Client: My target is the positive regulator of CheA protein activity from Fusibacter, possibly just one domain of it: MQILIFIIKEKEYAIEINRVDTIEKLETMTYIPKARKEIMGLISSRGHIITVMDTSKIVKQMISHEVLKKLIIITVRGEKIALAVTDIEDVVDIDEQNLEFVDDDKEVSVVKINGRVVMLLNENQLNKLY

My starting design is a 71-residue minibinder: MKYKISIDDKDDGINFTLKADDGAQIFVKYDKKSEEWDVRFKQSSGTSEEEMKKLFEEIFKKAQEYVKLNQ

Folding the sequences together gives this model.
């Protein structure tokens, strides 16, 4: 399987490439007053209005929004959302046997890549965004 | 464009749903405990970006008015 490696501030994370529709630069957002903390705003992309999510809230990392520079646009349950991240690093091929669960509830997945352990955003985490 | 807005007011939150004639949908949720808003969009192939923005402004304004009057 192929994974996209992305960065939030200085930490690496991954998402399956087959979930990714496109990657864009984060430029202008429309503000939503008093939106829940995971929502940064709205963008227009290729004729769609898409909700921008602060990906650091998914991975429970405390950051300021100014470090989020790129958008990974994905589709979850037929709805497009944009994951705000710091940067895109690479696309890597992995074997599924390199996937592991970190906790007893199997809510957090990791992948081993050349001796480093990277969190893979899974279906459970993505389903919690909306 | 023609659309309908429905309101489902529950103990923990209020769900506002806009359904346009072309199948486009906008979901606005108000959490009564945190007093925060959530917004989701379901795209229709026939609805332009500009029209979706207008529909969102319409439902969000109505949702904010509803919450203010029914707090």
């Amino acid at each position: 399987m192929q994974i996209l490696i992305f960065i939030i501030k200085e930490k690496e994370y991954a998402i399956e490439i087959n979930r990714v529709d496109t990657i864009e630069k984060l430029e202008t957002m429309t503000y939503i007053p008093k939106a829940r903390k995971e929502i940064m705003g709205l963008i227009s992309s290729r004729g769609h209005i898409i909700t921008v999510m602060d990906t650091s809230k998914i991975v429970k990392q405390m950051i300021s929004h100014e470090v989020l520079k790129k958008l990974i646009i994905i589709t979850v349950r037929g709805e497009k959302i944009a994951l705000a991240v710091t940067d895109i690093e690479d696309v890597v091929d992995i074997d599924e046997q390199n996937l592991e669960f970190v906790d007893d509830d199997k809510e957090v997945s990791v992948v081993k890549i050349n001796g480093r352990v990277v969190m893979l955003l899974n279906e459970n985490q993505l389903n919690k965004l909306y | 464009m023609k659309y309908k807005i429905s309101i489902d007011d529950k103990d923990d939150g209020i769900n506002f749903t806009l359904k346009a004639d072309d199948g486009a949908q906008i979901f606005v949720k108000y959490d009564k405990k945190s007093e925060e808003w959530d917004v989701r969009f379901k795209q229709s192939s026939g609805t332009s970006e500009e029209e979706m923005k207008k529909l969102f402004e319409e439902i969000f304004k109505k949702a904010q008015e509803y919450v203010k009057l029914n707090q």

What does the site look like?

Consultant: The structures and binding effects here are a prediction model's presumably reasonable guesses, with nothing measured. The binder's fourth strand lies along the target, with W37 making backbone hydrogen bonds to target K34 and R36. Binder D38 and R40 form salt bridges with target R36 and E79, respectively.

Binder V39 and F41, together with F56 and F60 from the helix, cover a hydrophobic patch of target I32, P33, L42 and I49. Nearby, binder Q43 rests on target H48, and binder E49 hydrogen-bonds to target S44.

Client: Taking that as the baseline, what does Q43I+K53Q do?

Consultant: It is predicted to destabilize the complex. In the baseline, loop residue Q43 lies against target H48, while helix residue K53 only grazes target I49. The variant cannot be placed reliably on the target, and neither swap can be blamed alone.

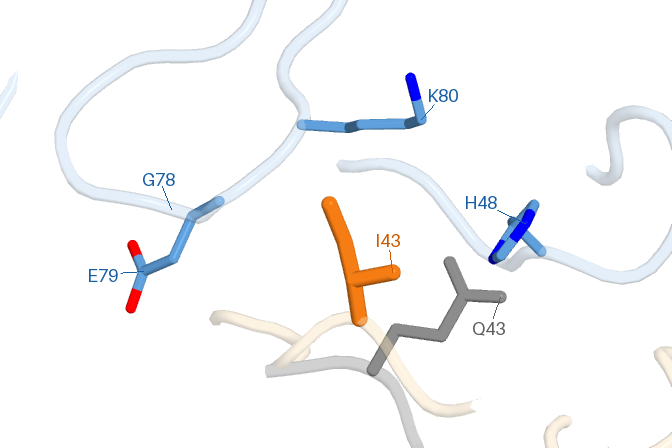
Q43I near target H48 and E79, with the old side chain gray, the new one orange and target residues blue. Each close-up shows one of several predicted models, with close polar atoms joined by dashes; the text follows the consensus of the predictions, so the two can differ.

Client: And E49L by itself?

Consultant: Predicted affinity decreases. On the binder's helix, E49 hydrogen-bonds to target S44 and touches target G47. Leucine's side chain cannot make that bond, which may explain why the binding mode becomes uncertain.

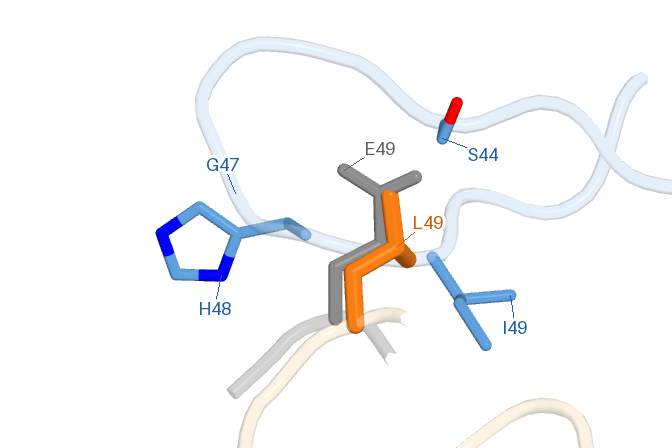
E49L beside target S44, G47, H48 and I49.

Client: What about M52Q?

Consultant: It is predicted to be tolerated, without a gain, so the baseline stays. The helix methionine hardly reaches target I49, whereas glutamine packs against it and hydrogen-bonds to the backbone of target G47 and I49. Meanwhile, binder R40 loses its salt bridge and nears the target's like-charged R36, possibly cancelling the benefit.

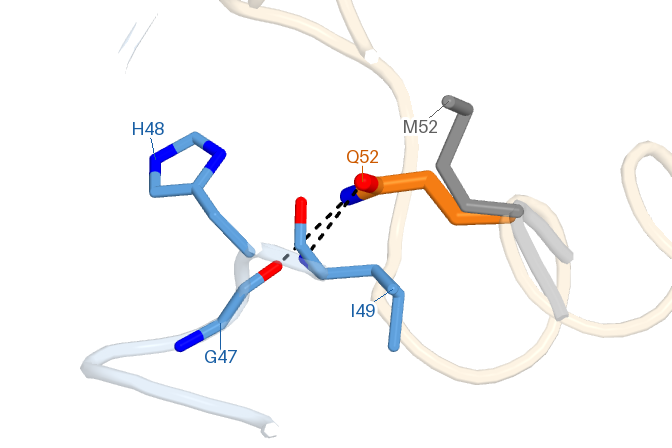
M52Q with target G47, H48 and I49.

Client: How does F41I fare?

Consultant: It comes out ahead in the prediction and becomes the baseline. Both side chains reach from the fourth strand to target L42 and I49, but binder M52 now also settles against target I49. The smaller, beta-branched isoleucine suits a strand and may let its neighbors fit more closely.

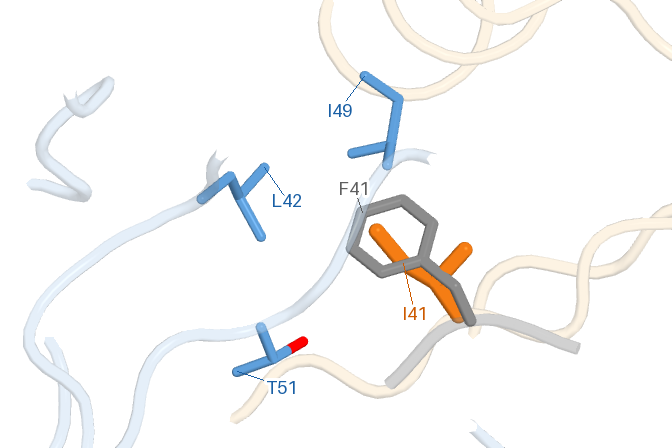
F41I facing target L42, I49 and T51.

Client: What happens with E36V+D38E?

Consultant: This variant underperforms in silico. Both strand positions still touch target R36, and E38 keeps the salt bridge that aspartate made. Binder F56 loses contact with target I32, however, so the cost may lie in a shift over the hydrophobic patch.

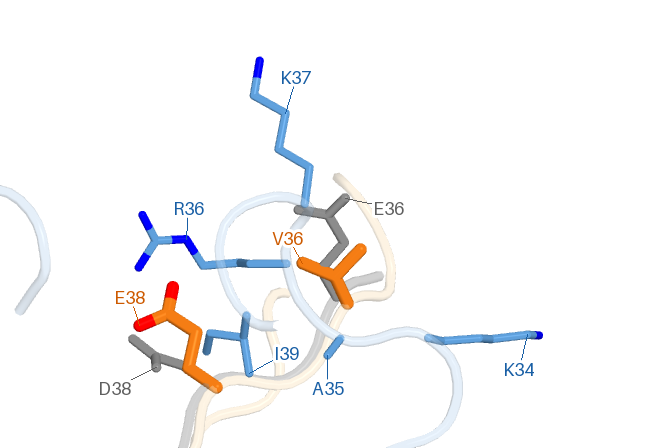
E36V+D38E along target K34, A35, R36 and I39.

Client: And E49S+M52V, both on the helix?

Consultant: Predicted affinity is about unchanged, and the pair is not kept. Serine preserves the hydrogen bond to target S44, though not the one glutamate now makes to the backbone of target G47. Valine still meets target I49, and binder K53 gains a bond to target T30. A small polar residue seems adequate at 49 in this setting.

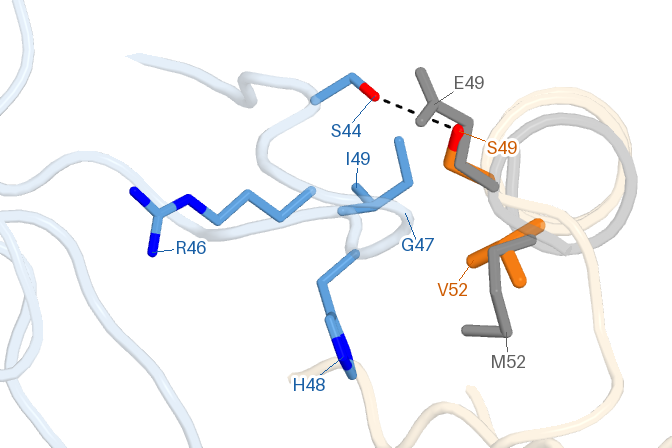
E49S+M52V near target S44, G47 and I49.

Client: What does D38A+R40Q do?

Consultant: It is predicted to be severely damaging. These swaps remove the strand's charges that pair with target R36 and E79, and no dependable arrangement of the complex emerges. Losing both salt bridges is a plausible cause, but their separate worth is unresolved.

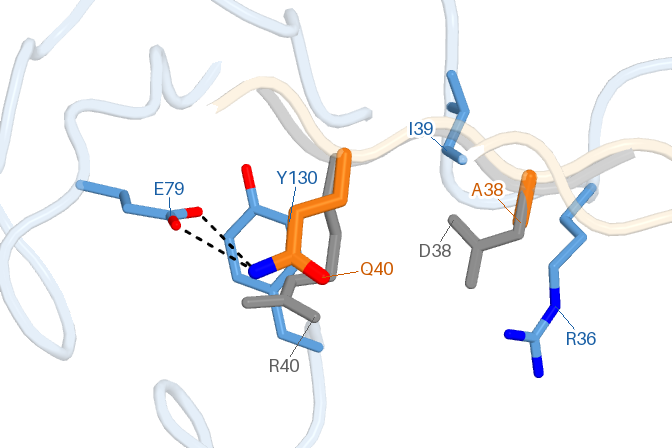
D38A+R40Q with target R36, I39, E79 and Y130.

Client: How about W37Q+E49Y?

Consultant: That falls far behind in the prediction, with no clear docking position. Glutamine replaces the aromatic ring lying on target K34, and tyrosine may be too bulky to reproduce glutamate's bonds to target S44 and G47. Either swap could be responsible.

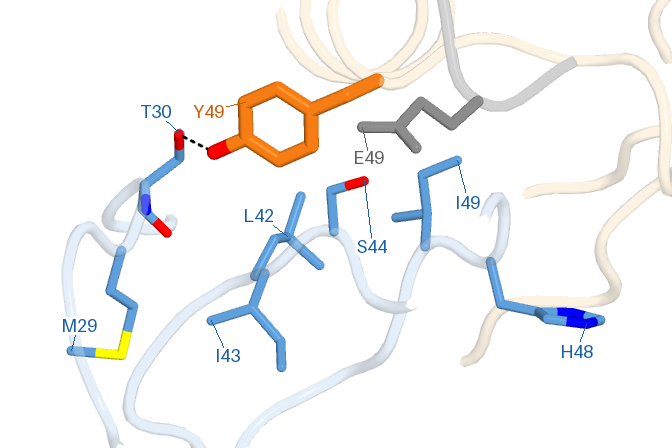
E49Y among target T30, L42, S44 and I49.

Client: What about I41F+Q43S?

Consultant: Predicted affinity decreases. Phenylalanine again touches target L42 and I49, but binder M52 and F56 lose their respective contacts with target I49 and I32. Serine hydrogen-bonds to target H48, giving up the bonds that the baseline's Q43 makes to the backbone of target G47 and I49. Both changes may contribute.

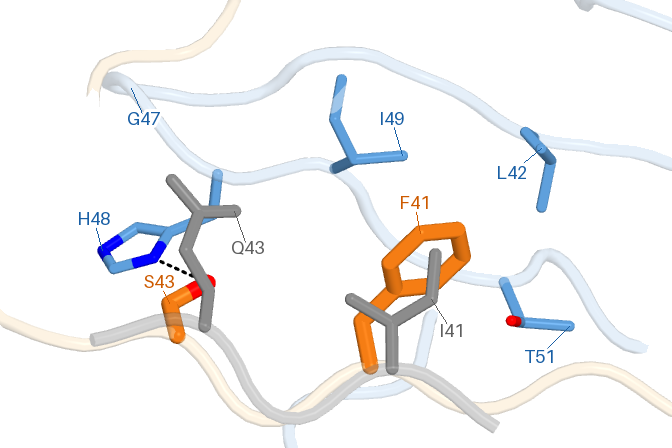
I41F+Q43S beside target L42, G47, H48 and I49.

Client: And the loop swaps Q43F+S48T?

Consultant: They are predicted to destabilize the complex greatly, leaving the binder's placement uncertain. Phenylalanine cannot replace glutamine's hydrogen bonds to the target backbone. Since binder S48 only brushes target G47, position 43 is the likelier cause, although the pair doesn't isolate it.

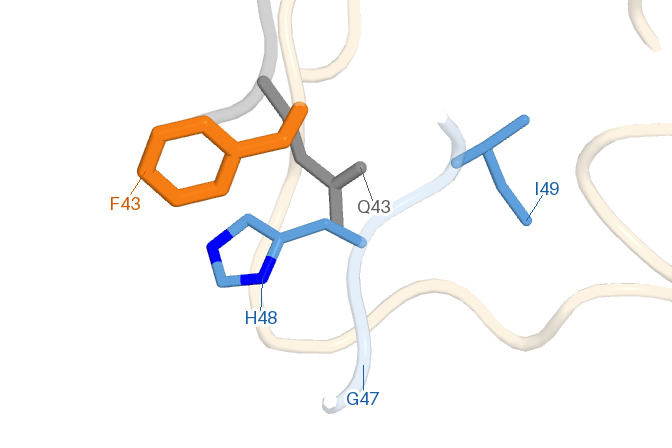
Q43F next to target G47, H48 and I49.

Client: What comes of R40K+E49D?

Consultant: It comes out about level in silico, so the baseline stands. Aspartate keeps the bond to target S44 but drops the one to target G47. Lysine loses the salt bridge to target E79 and sits near the target's positive R77. New hydrogen bonds from binder K40 and the backbone of binder I41 to target Y130 may compensate.

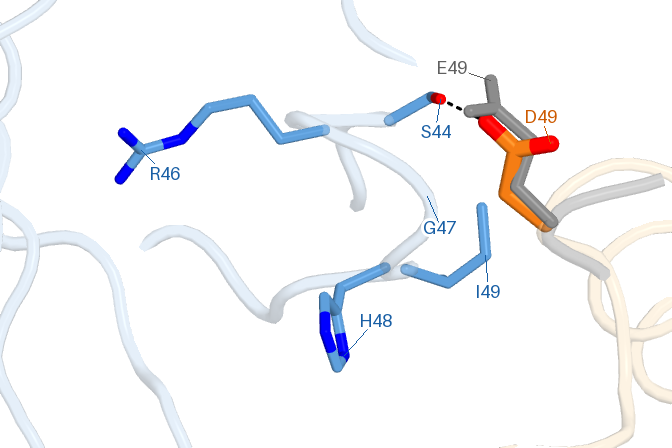
E49D with target S44, G47, H48 and I49.

Client: How does D38E+F60L do?

Consultant: Predicted affinity drops sharply. In the baseline, D38 pairs with target R36, and F60 covers target I32 and P33; the variant's contacts are too uncertain to read. Leucine may cover that surface less well than a ring, though the longer acid at 38 could also matter.

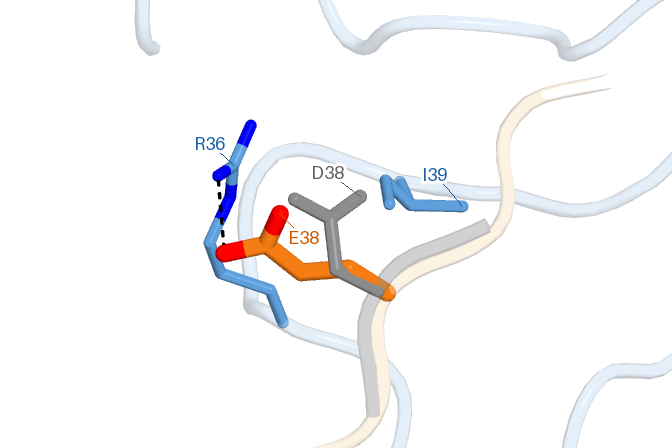
D38E near target R36 and I39.

Client: And W37Y+K42R?

Consultant: This pair is predicted to stabilize the complex and is carried forward. Tyrosine retains tryptophan's packing on target K34 and the backbone bonds to target K34 and R36. Further along the strand, arginine makes a salt bridge with target E79, which lysine scarcely reaches. That bridge is a plausible reason, but tyrosine may share the credit.

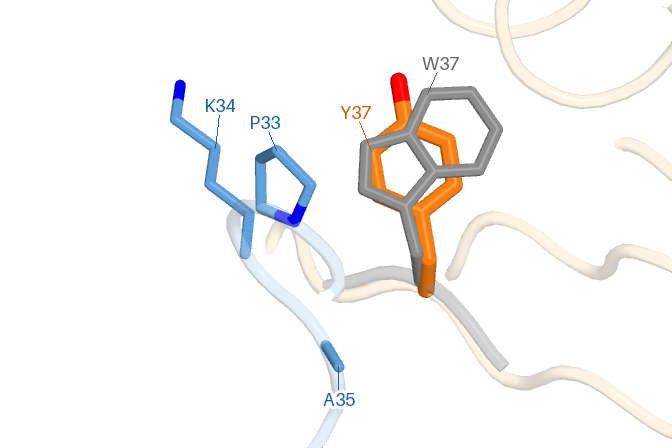
W37Y against target P33, K34 and A35.

Client: What does V39T+E49L do on that baseline?

Consultant: It underperforms badly in silico, and no trustworthy bound arrangement appears. Threonine puts a hydroxyl where valine meets the target's hydrophobic I32. Leucine, already unfavorable alone, removes the polar group that bonds to target S44 and G47.

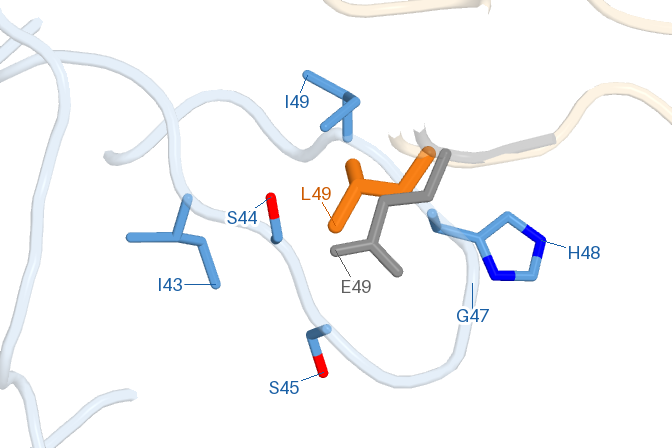
E49L near target S44, G47 and I49, with the variant laid onto the earlier design's pose.

Client: What about E35M+R42I?

Consultant: It is predicted to be damaging. Strand position 35 only skims target K34 with either side chain. Isoleucine at 42 gives up the salt bridge and hardly meets target E79, which probably outweighs a new contact between binder E36 and target A35.

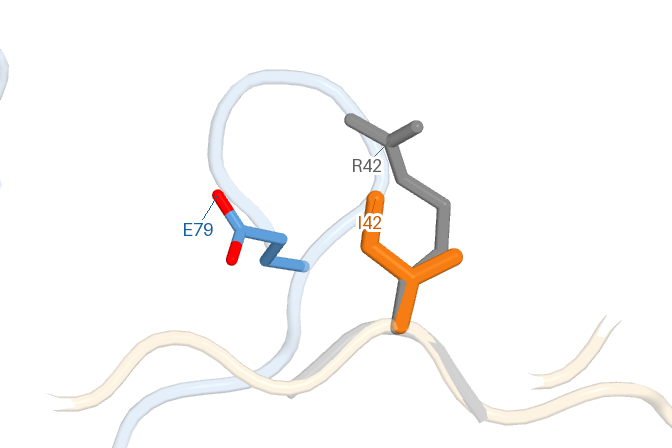
R42I opposite target E79.

Client: And E36F+E49K?

Consultant: Predicted affinity decreases steeply. Phenylalanine extends the strand's contact from target R36 to K34 and A35 as well. Lysine still lies against target G47 and I49, but makes neither of glutamate's hydrogen bonds. That fits a preference for a hydrogen-bond acceptor at binder position 49, without clearing E36F of blame.

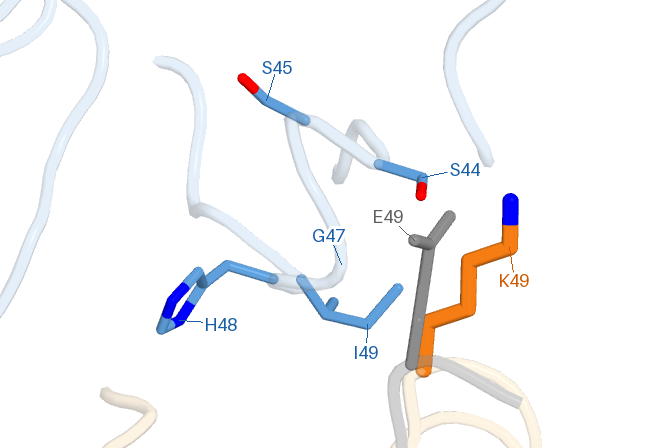
E49K beside target S44, G47 and I49.

Client: How does F60M fare alone?

Consultant: It comes out behind in the prediction. The helix phenylalanine rests on target I32 and P33, while methionine makes only a glancing contact with that proline. Binder Q64 gains a contact with target P33, but apparently cannot make up for the broad aromatic face.

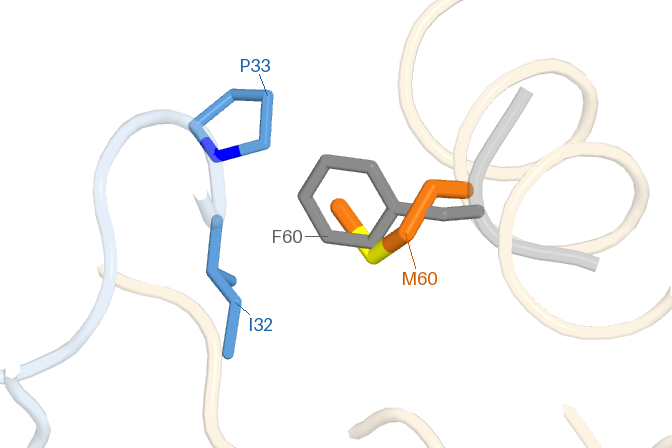
F60M over target I32 and P33.

Client: What happens with D38G+K53M?

Consultant: Predicted affinity increases, and both swaps join the baseline. Glycine surrenders the salt bridge to target R36, while binder E36 gains contact with target A35. Methionine, like lysine, lies on target I49, and an uncharged chain may suit that hydrophobic spot better. The swaps' contributions can't be separated, but the D38 bridge appears dispensable here.

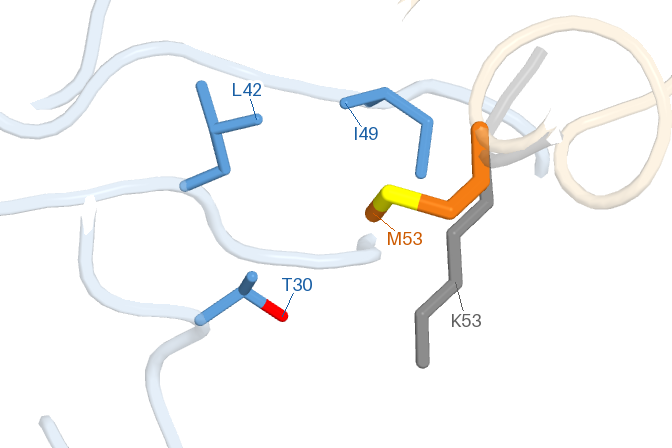
K53M with target T30, L42 and I49.

Client: And Y30W+L69A?

Consultant: This variant outperforms the baseline in silico and is kept. On the binder's third strand, tryptophan reaches target K34, whereas tyrosine has no consistent target contact. Helix position 69 has none before or after. The larger ring lying against lysine may explain the gain, though an indirect effect of L69A remains possible.

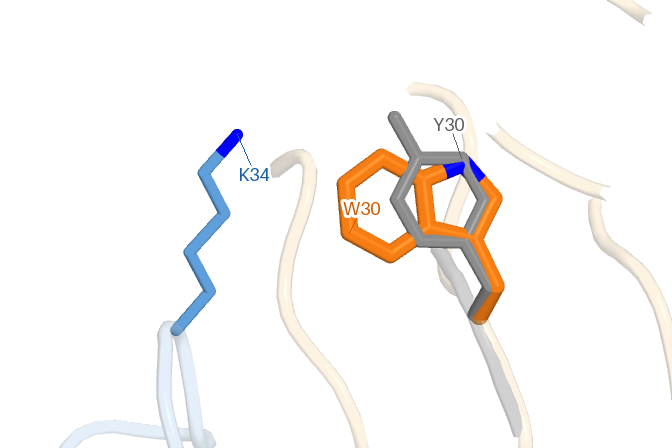
Y30W beside target K34.

Client: Which design is best overall?

Consultant: The one carrying Y30W+W37Y+D38G+F41I+K42R+K53M+L69A. It comes out far ahead of the start in the prediction, with a confidently modelled interface. Its sequence is: MKYKISIDDKDDGINFTLKADDGAQIFVKWDKKSEEYGVRIRQSSGTSEEEMMKLFEEIFKKAQEYVKANQ

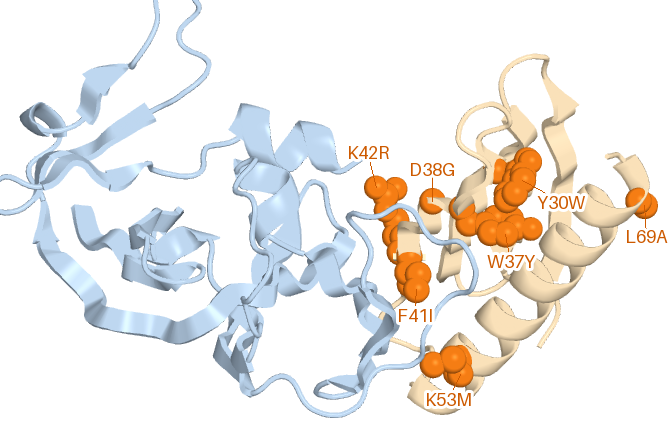
The whole final complex, with the target pale blue, the binder pale orange and side chains that differ from the start as orange spheres.

Client: So what does this target want from a binder?

Consultant: The predictions favor a strand that makes backbone bonds to target K34 and R36, with aromatic residues at binder positions 30 and 37 against that lysine. They also favor hydrophobic cover for target I32, P33, L42 and I49, supplied by binder V39, I41, M52, M53, F56 and F60. Single swaps support isoleucine over phenylalanine at 41, and phenylalanine over methionine at 60.

Around that patch, the favored contacts are polar. Binder R40 and R42 pair with target E79, and binder Q43 bonds to the backbone of target G47 and I49. Binder position 49 seems to need a modestly sized hydrogen-bond acceptor near target S44 and G47. Glutamate serves, bonding only to G47 in the final model, and serine or aspartate is tolerated in paired swaps.

The predictions argue against leucine at binder position 49. With less certainty, since the swaps come in pairs, they also disfavor tyrosine or lysine there, hydrophobic residues at 42 or 43, and threonine at 39.